A phenylalanine on a helix of the target, a GGDEF domain-containing protein from Acinetobacter, offered its greasy ring to a 69-residue helical minibinder. Nothing here was measured in a lab: the structures were predicted, and every outcome was computed from them.

Target sequence: MVSDKPGTVHQFQYDSLTQLPNRHYFYETLFKLYNGSTTSAAVLFLDINNFNQINNQFGHLIGDEILRDSSHCLIDILPEHAFVSRLGGDEFAVILTGSYTQAELENFCEKIHNCYAATFTYEQQQVSLNVSIGVALTEYAKTPENLIADVDRAMLKAKRDKIKWYISPQSNIDFLTSLNGGDSYC

Starting binder: EDLIDLFFSAVADMDDESLAEKLRSMLKELEDDIDDDDDGPEVKEFIDFISFYIFMLIRRLRRRRERRR

That ring, target Phe31, lay against the binder's third helix, which continued past target Tyr27 and Ile148 to an acidic patch. Each step made substitutions in the reference, the best binder up to that point.

## Step 1: Positions 1, 37 and 60

For the variant with Glu1Met, Asp37Gly and Arg60His, predicted binding was stronger than the starting design's. Binder Arg60 had packed against target Arg23, putting like charges together. Histidine, usually neutral, kept the packing and plausibly eased the repulsion. The two loop substitutions made no steady target contact but may also have contributed, and all three were carried forward.

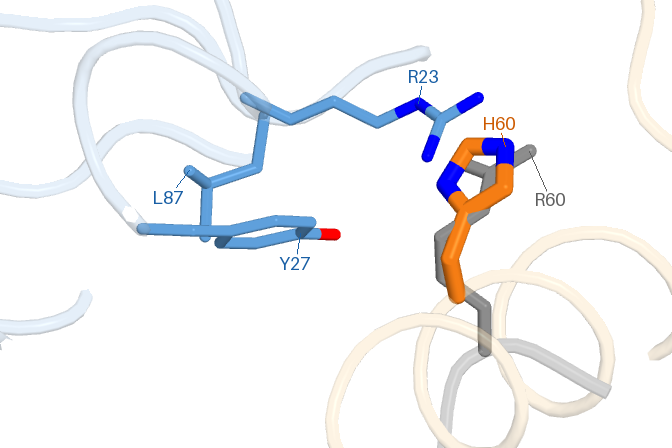
Arg60His beside target Arg23, Tyr27 and Leu87, with the old side chain gray, the new one orange and target residues blue. Each close-up shows one of several predicted models, with close polar atoms joined by dashes; the text follows the consensus of the predictions, so the two can differ.

## Step 2: Positions 48, 52 and 67

Binding after Asp48Gly, Phe52Leu and Arg67Ala was predicted to be greatly reduced, so the reference stood. Binder Leu52 still met target Phe31, Pro144 and Glu145, but no longer Tyr27 or Ile148. Binder Gly48 only grazed target Phe31, and Ala67 gave up a salt bridge to target Glu91. Thinner packing was a likely cause, and glycine may also have destabilized the helix.

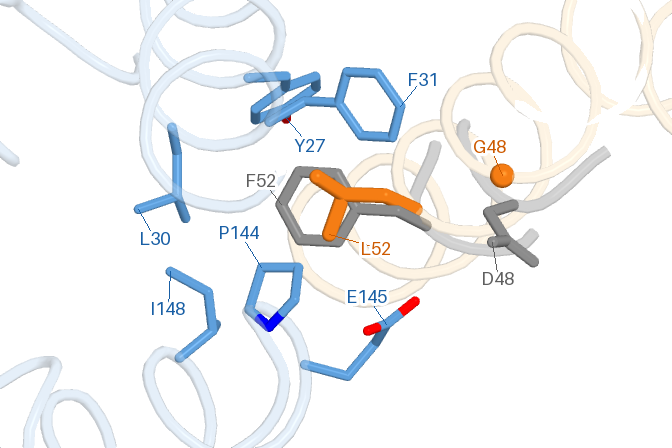
Phe52Leu and Asp48Gly near target Tyr27, Phe31, Pro144, Glu145 and Ile148.

## Step 3: Positions 53, 60 and 69

Engineered into the reference, Tyr53Leu, His60Tyr and Arg69His sharply loosened modelled binding and were dropped. Binder Tyr53 had rested on target His24 and Tyr27, and His60 on target Arg23. The variant could not be placed reliably, so blaming the lost ring at 53 or the larger one at 60 remained guesswork.

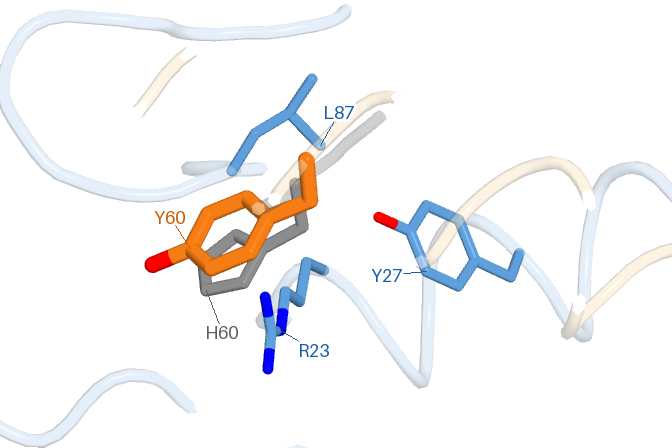
His60Tyr with target Arg23, Tyr27 and Leu87.

## Step 4: Positions 53 and 69

With Tyr53Phe and Arg69Gln, the modelled complex seemed about as tightly bound, and the reference stayed. Binder Phe53 lost the hydrogen bond to target His24 but still packed against it and target Tyr27, suggesting that the ring mattered more than the hydroxyl. Binder Arg69 had only brushed target Asn52.

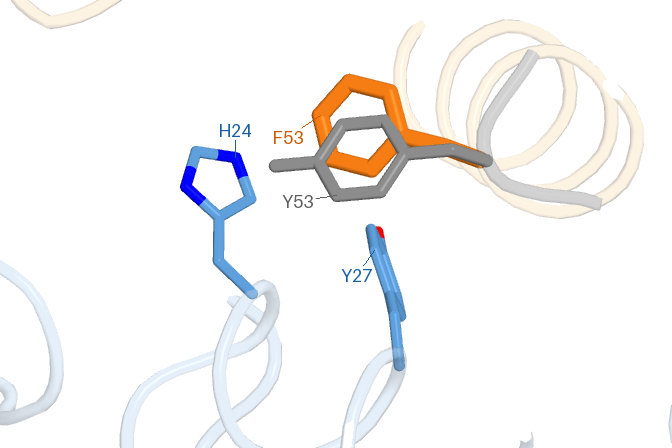
Tyr53Phe beside target His24 and Tyr27.

## Step 5: Positions 4, 57 and 68

Ile4Glu, Leu57Arg and Arg68Gln appeared to impair predicted binding and were discarded. Binder Ile4 had packed against target Glu28, Phe31 and Lys32. Glutamate instead brought a negative charge near target Glu28, probably a poor trade. Binder positions 57 and 68 had little contact to lose, although the binder's Asp16 lost its salt bridge to target Arg23.

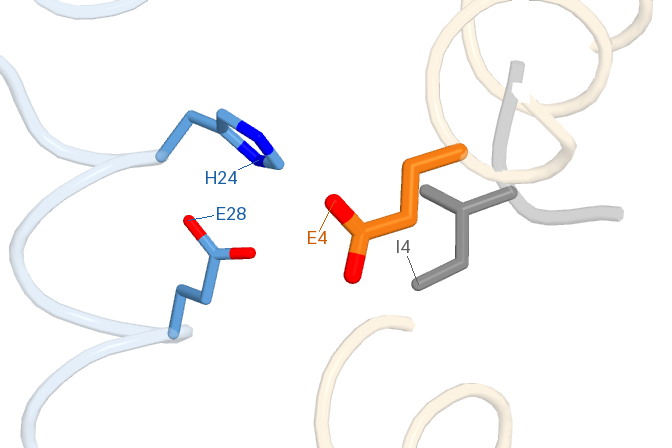
Ile4Glu near target His24 and Glu28, with the old binder laid onto the new pose.

## Step 6: Positions 55 and 63

The variant with Phe55Arg and Arg63Lys was expected to bind more weakly than the reference and was set aside. Binder Arg55 formed a salt bridge with target Glu145 but left target Ile148. Binder Lys63 kept the bridge to target Glu91 while swapping target Asp47 for Asp152. The pose shifted, and binder Arg59 lost target Phe45 and Glu91. The new charge pairs apparently could not cover those losses.

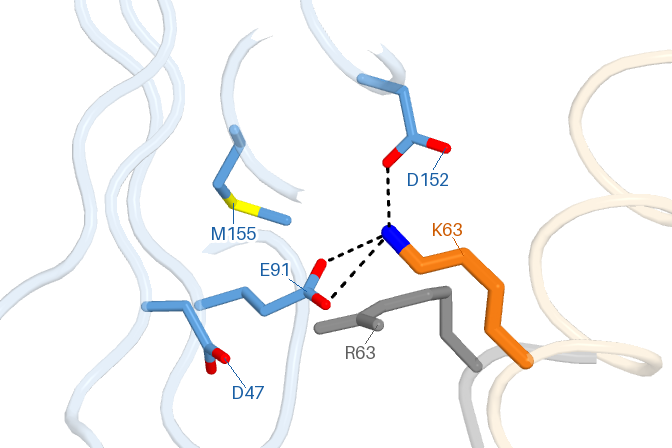
Arg63Lys among target Asp47, Glu91, Asp152 and Met155.

## Step 7: Positions 2 and 57

Binding after Asp2Ser and Leu57Phe was predicted to improve, and both joined the reference. The contacts did not explain why. Binder Ser2 gave up a salt bridge to target Lys32, Ile4 lost some packing, and Phe57, like the leucine before it, only skimmed target Arg23.

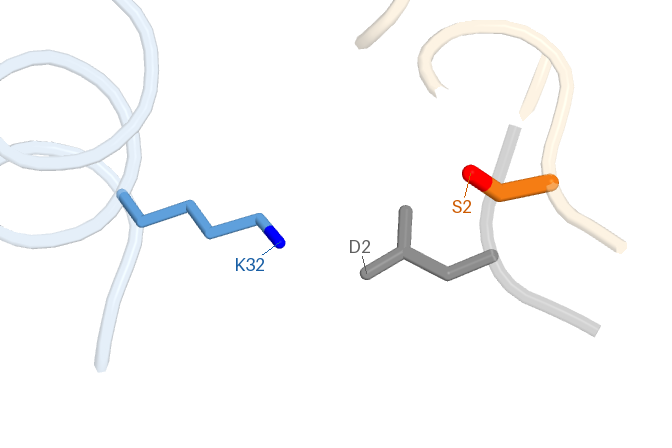
Asp2Ser near target Lys32.

## Step 8: Positions 52 and 53

Built into the reference, Phe52Val and Tyr53Asp greatly weakened computed binding and were rejected. The binder's two rings had together covered target His24, Tyr27, Phe31, Pro144, Glu145 and Ile148. No trustworthy pose emerged, but a small valine and a charged aspartate, both poor helix formers, seemed unlikely to fill that surface.

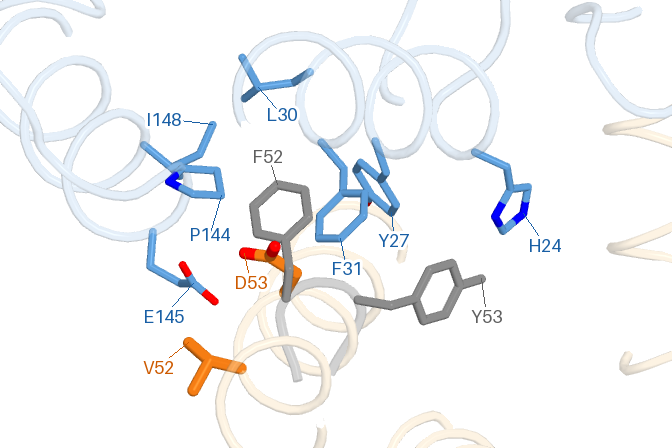
Phe52Val and Tyr53Asp laid onto the earlier design's pose, near target His24, Tyr27, Phe31 and Ile148.

## Step 9: Positions 12 and 57

With Ala12Ser and Phe57Val, the predicted complex seemed far more loosely bound, so neither was kept. Binder Ser12 still packed against target Phe12, Val57 lost a glancing touch on target Arg23, and Arg67 came off target Gly89. Such small changes hardly explained the drop, though both new residues could have made their helices less stable.

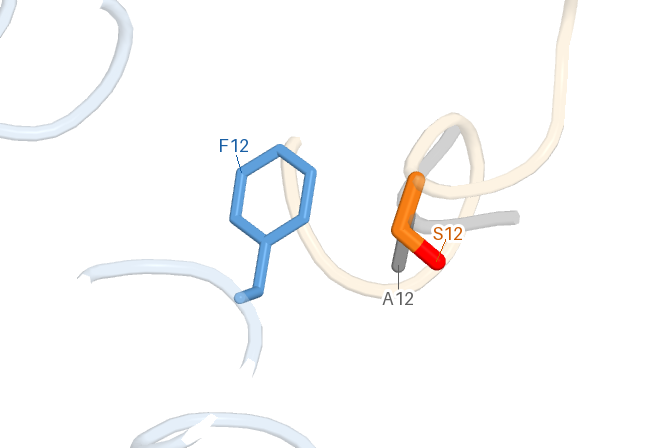
Ala12Ser beside target Phe12.

## Step 10: Positions 53 and 63

Tyr53Gln and Arg63Tyr appeared to impair modelled binding severely, leaving the reference in place. Binder Gln53 kept target Tyr27 but lost His24. Binder Tyr63 hydrogen-bonded to target Gly88 and Asp90, at the price of salt bridges to target Asp47 and Glu91. The missing ring at 53, the missing charge at 63 or both could have been responsible.

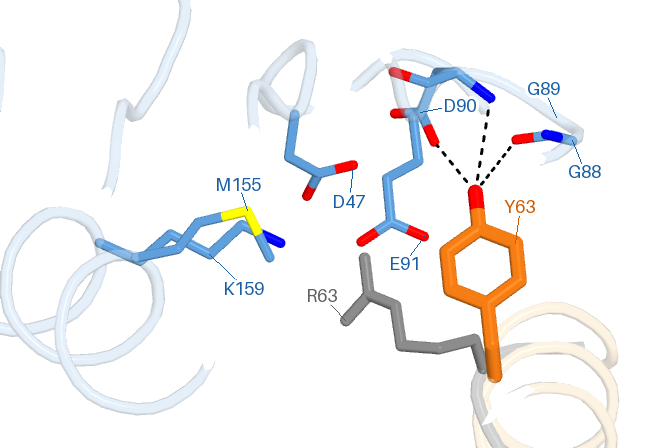
Arg63Tyr near target Asp47, Gly88, Asp90 and Glu91.

## Step 11: Positions 8 and 53

For the variant with Phe8Leu and Tyr53Phe, expected binding was stronger than the reference's, and both were adopted. Binder Leu8 kept the packing against target His24 and Glu28, Phe53 stayed on target His24 and Tyr27, and Ile4 regained target Glu28. Since Tyr53Phe had looked neutral in step 4, leucine may have fitted better, though it was never tested alone.

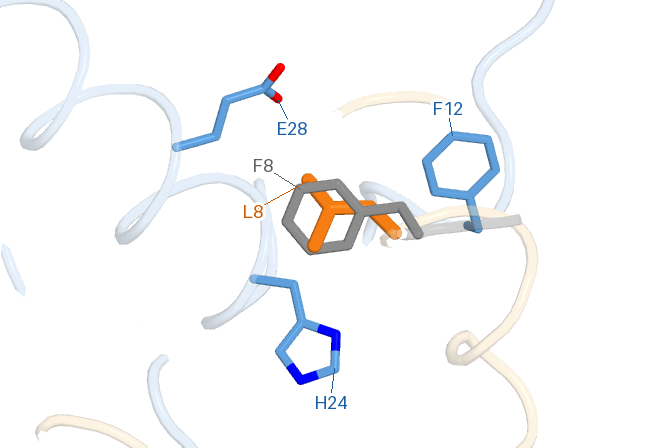
Phe8Leu beside target Phe12, His24 and Glu28.

## Step 12: Positions 49 and 55

Predicted binding after Phe49Trp and Phe55Asn was much reduced, and the pair was dropped. Binder Phe49 had leaned on target Glu28 and Phe31, and Phe55 on target Glu145 and Ile148. Tryptophan may have been too bulky, or asparagine too small and polar, but there was no dependable pose to check.

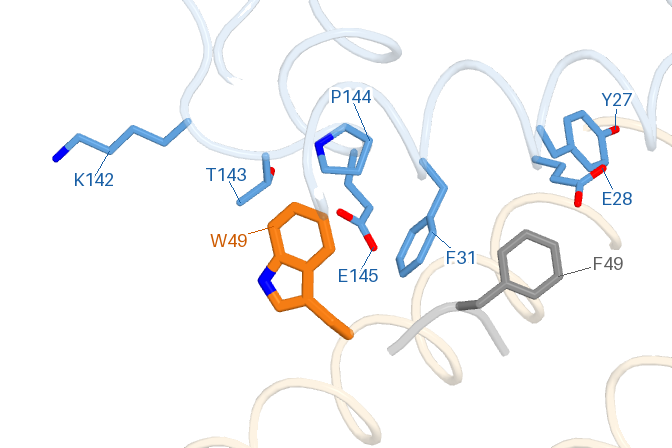
Phe49Trp laid onto the earlier design's pose, near target Tyr27, Glu28, Phe31 and Pro144.

## Step 13: Positions 5 and 69

Introduced into the reference, Asp5Gln and Arg69Gln roughly preserved computed binding and were not retained. Binder Gln5 replaced a like-charge encounter with a hydrogen bond to target Glu28, while position 69 still grazed target Asn52. The friendlier chemistry brought no clear gain, perhaps because water competes for such bonds.

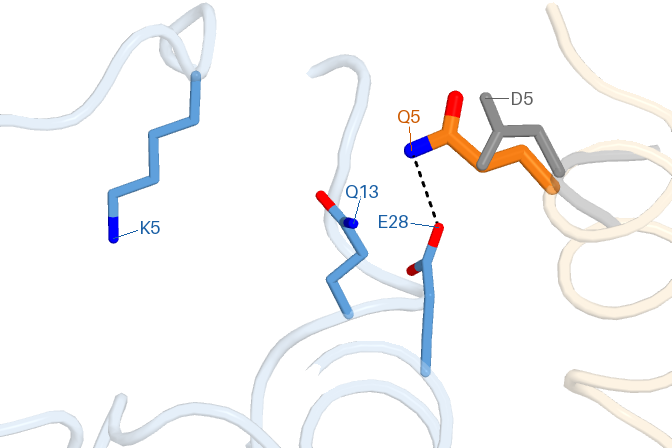
Asp5Gln with target Lys5, Gln13 and Glu28.

## Step 14: Positions 16 and 51

With Asp16Phe and Ser51Phe, the modelled complex seemed more loosely bound, and the reference held. Binder Phe16 forfeited a salt bridge to target Arg23, and Phe51 scarcely reached target Glu145. Neither ring found real packing, so the lost charge pair probably went uncompensated.

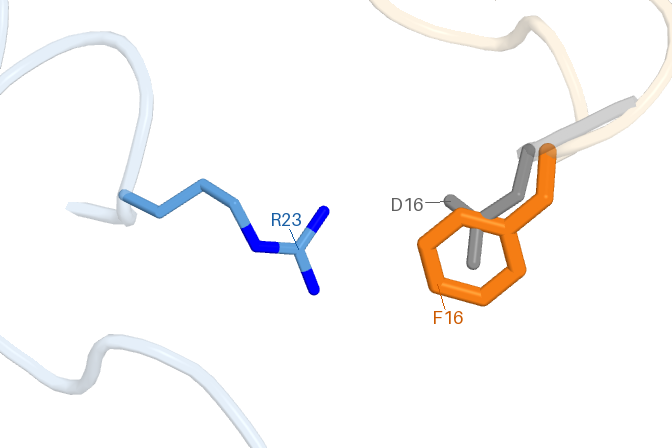
Asp16Phe beside target Arg23.

## Step 15: Positions 15 and 40

Asp15Thr and Gly40Ser appeared to have no real effect on predicted binding and were left out. That fitted their location in binder loops, with no lasting target contact before or after.

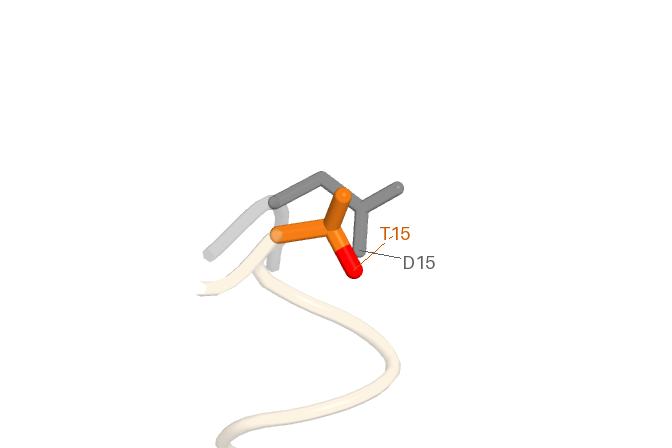
Asp15Thr, with no target residue close enough to be drawn.

## The resulting design

The best design came from step 11 and carried Glu1Met, Asp2Ser, Phe8Leu, Asp37Gly, Tyr53Phe, Leu57Phe and Arg60His. Its interface was confidently modelled, and its predicted binding was far better than the starting design's.

Final binder: MSLIDLFLSAVADMDDESLAEKLRSMLKELEDDIDDGDDGPEVKEFIDFISFFIFMFIRHLRRRRERRR

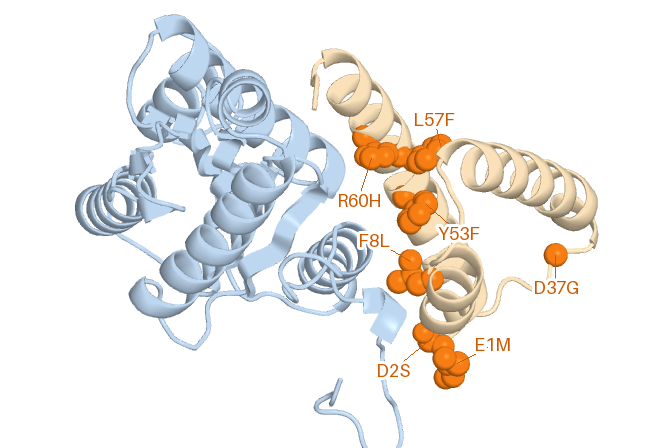
The final complex, with the target pale blue, the binder pale orange and side chains that differ from the start as orange spheres.

Substitutions always came in groups, so lessons about single positions are inferences. The predictions favored a hydrophobic face on the binder's third helix, with aromatic rings at 49, 52, 53 and 55 and the unvaried Met56 covering target His24, Tyr27, Phe31 and Ile148. Either phenylalanine or tyrosine served at 53. Hydrophobic residues at binder positions 4 and 8 extended that face along target Glu28.

Around this core, the predictions favored complementary charge: binder Arg59 and Arg63 toward target Asp47, Glu91 and Asp152, and binder Asp16 and His60 beside target Arg23. They argued against shrinking the third helix's rings or making those positions polar, placing an acid at binder position 4, and giving up the salt bridges at 16 and 63.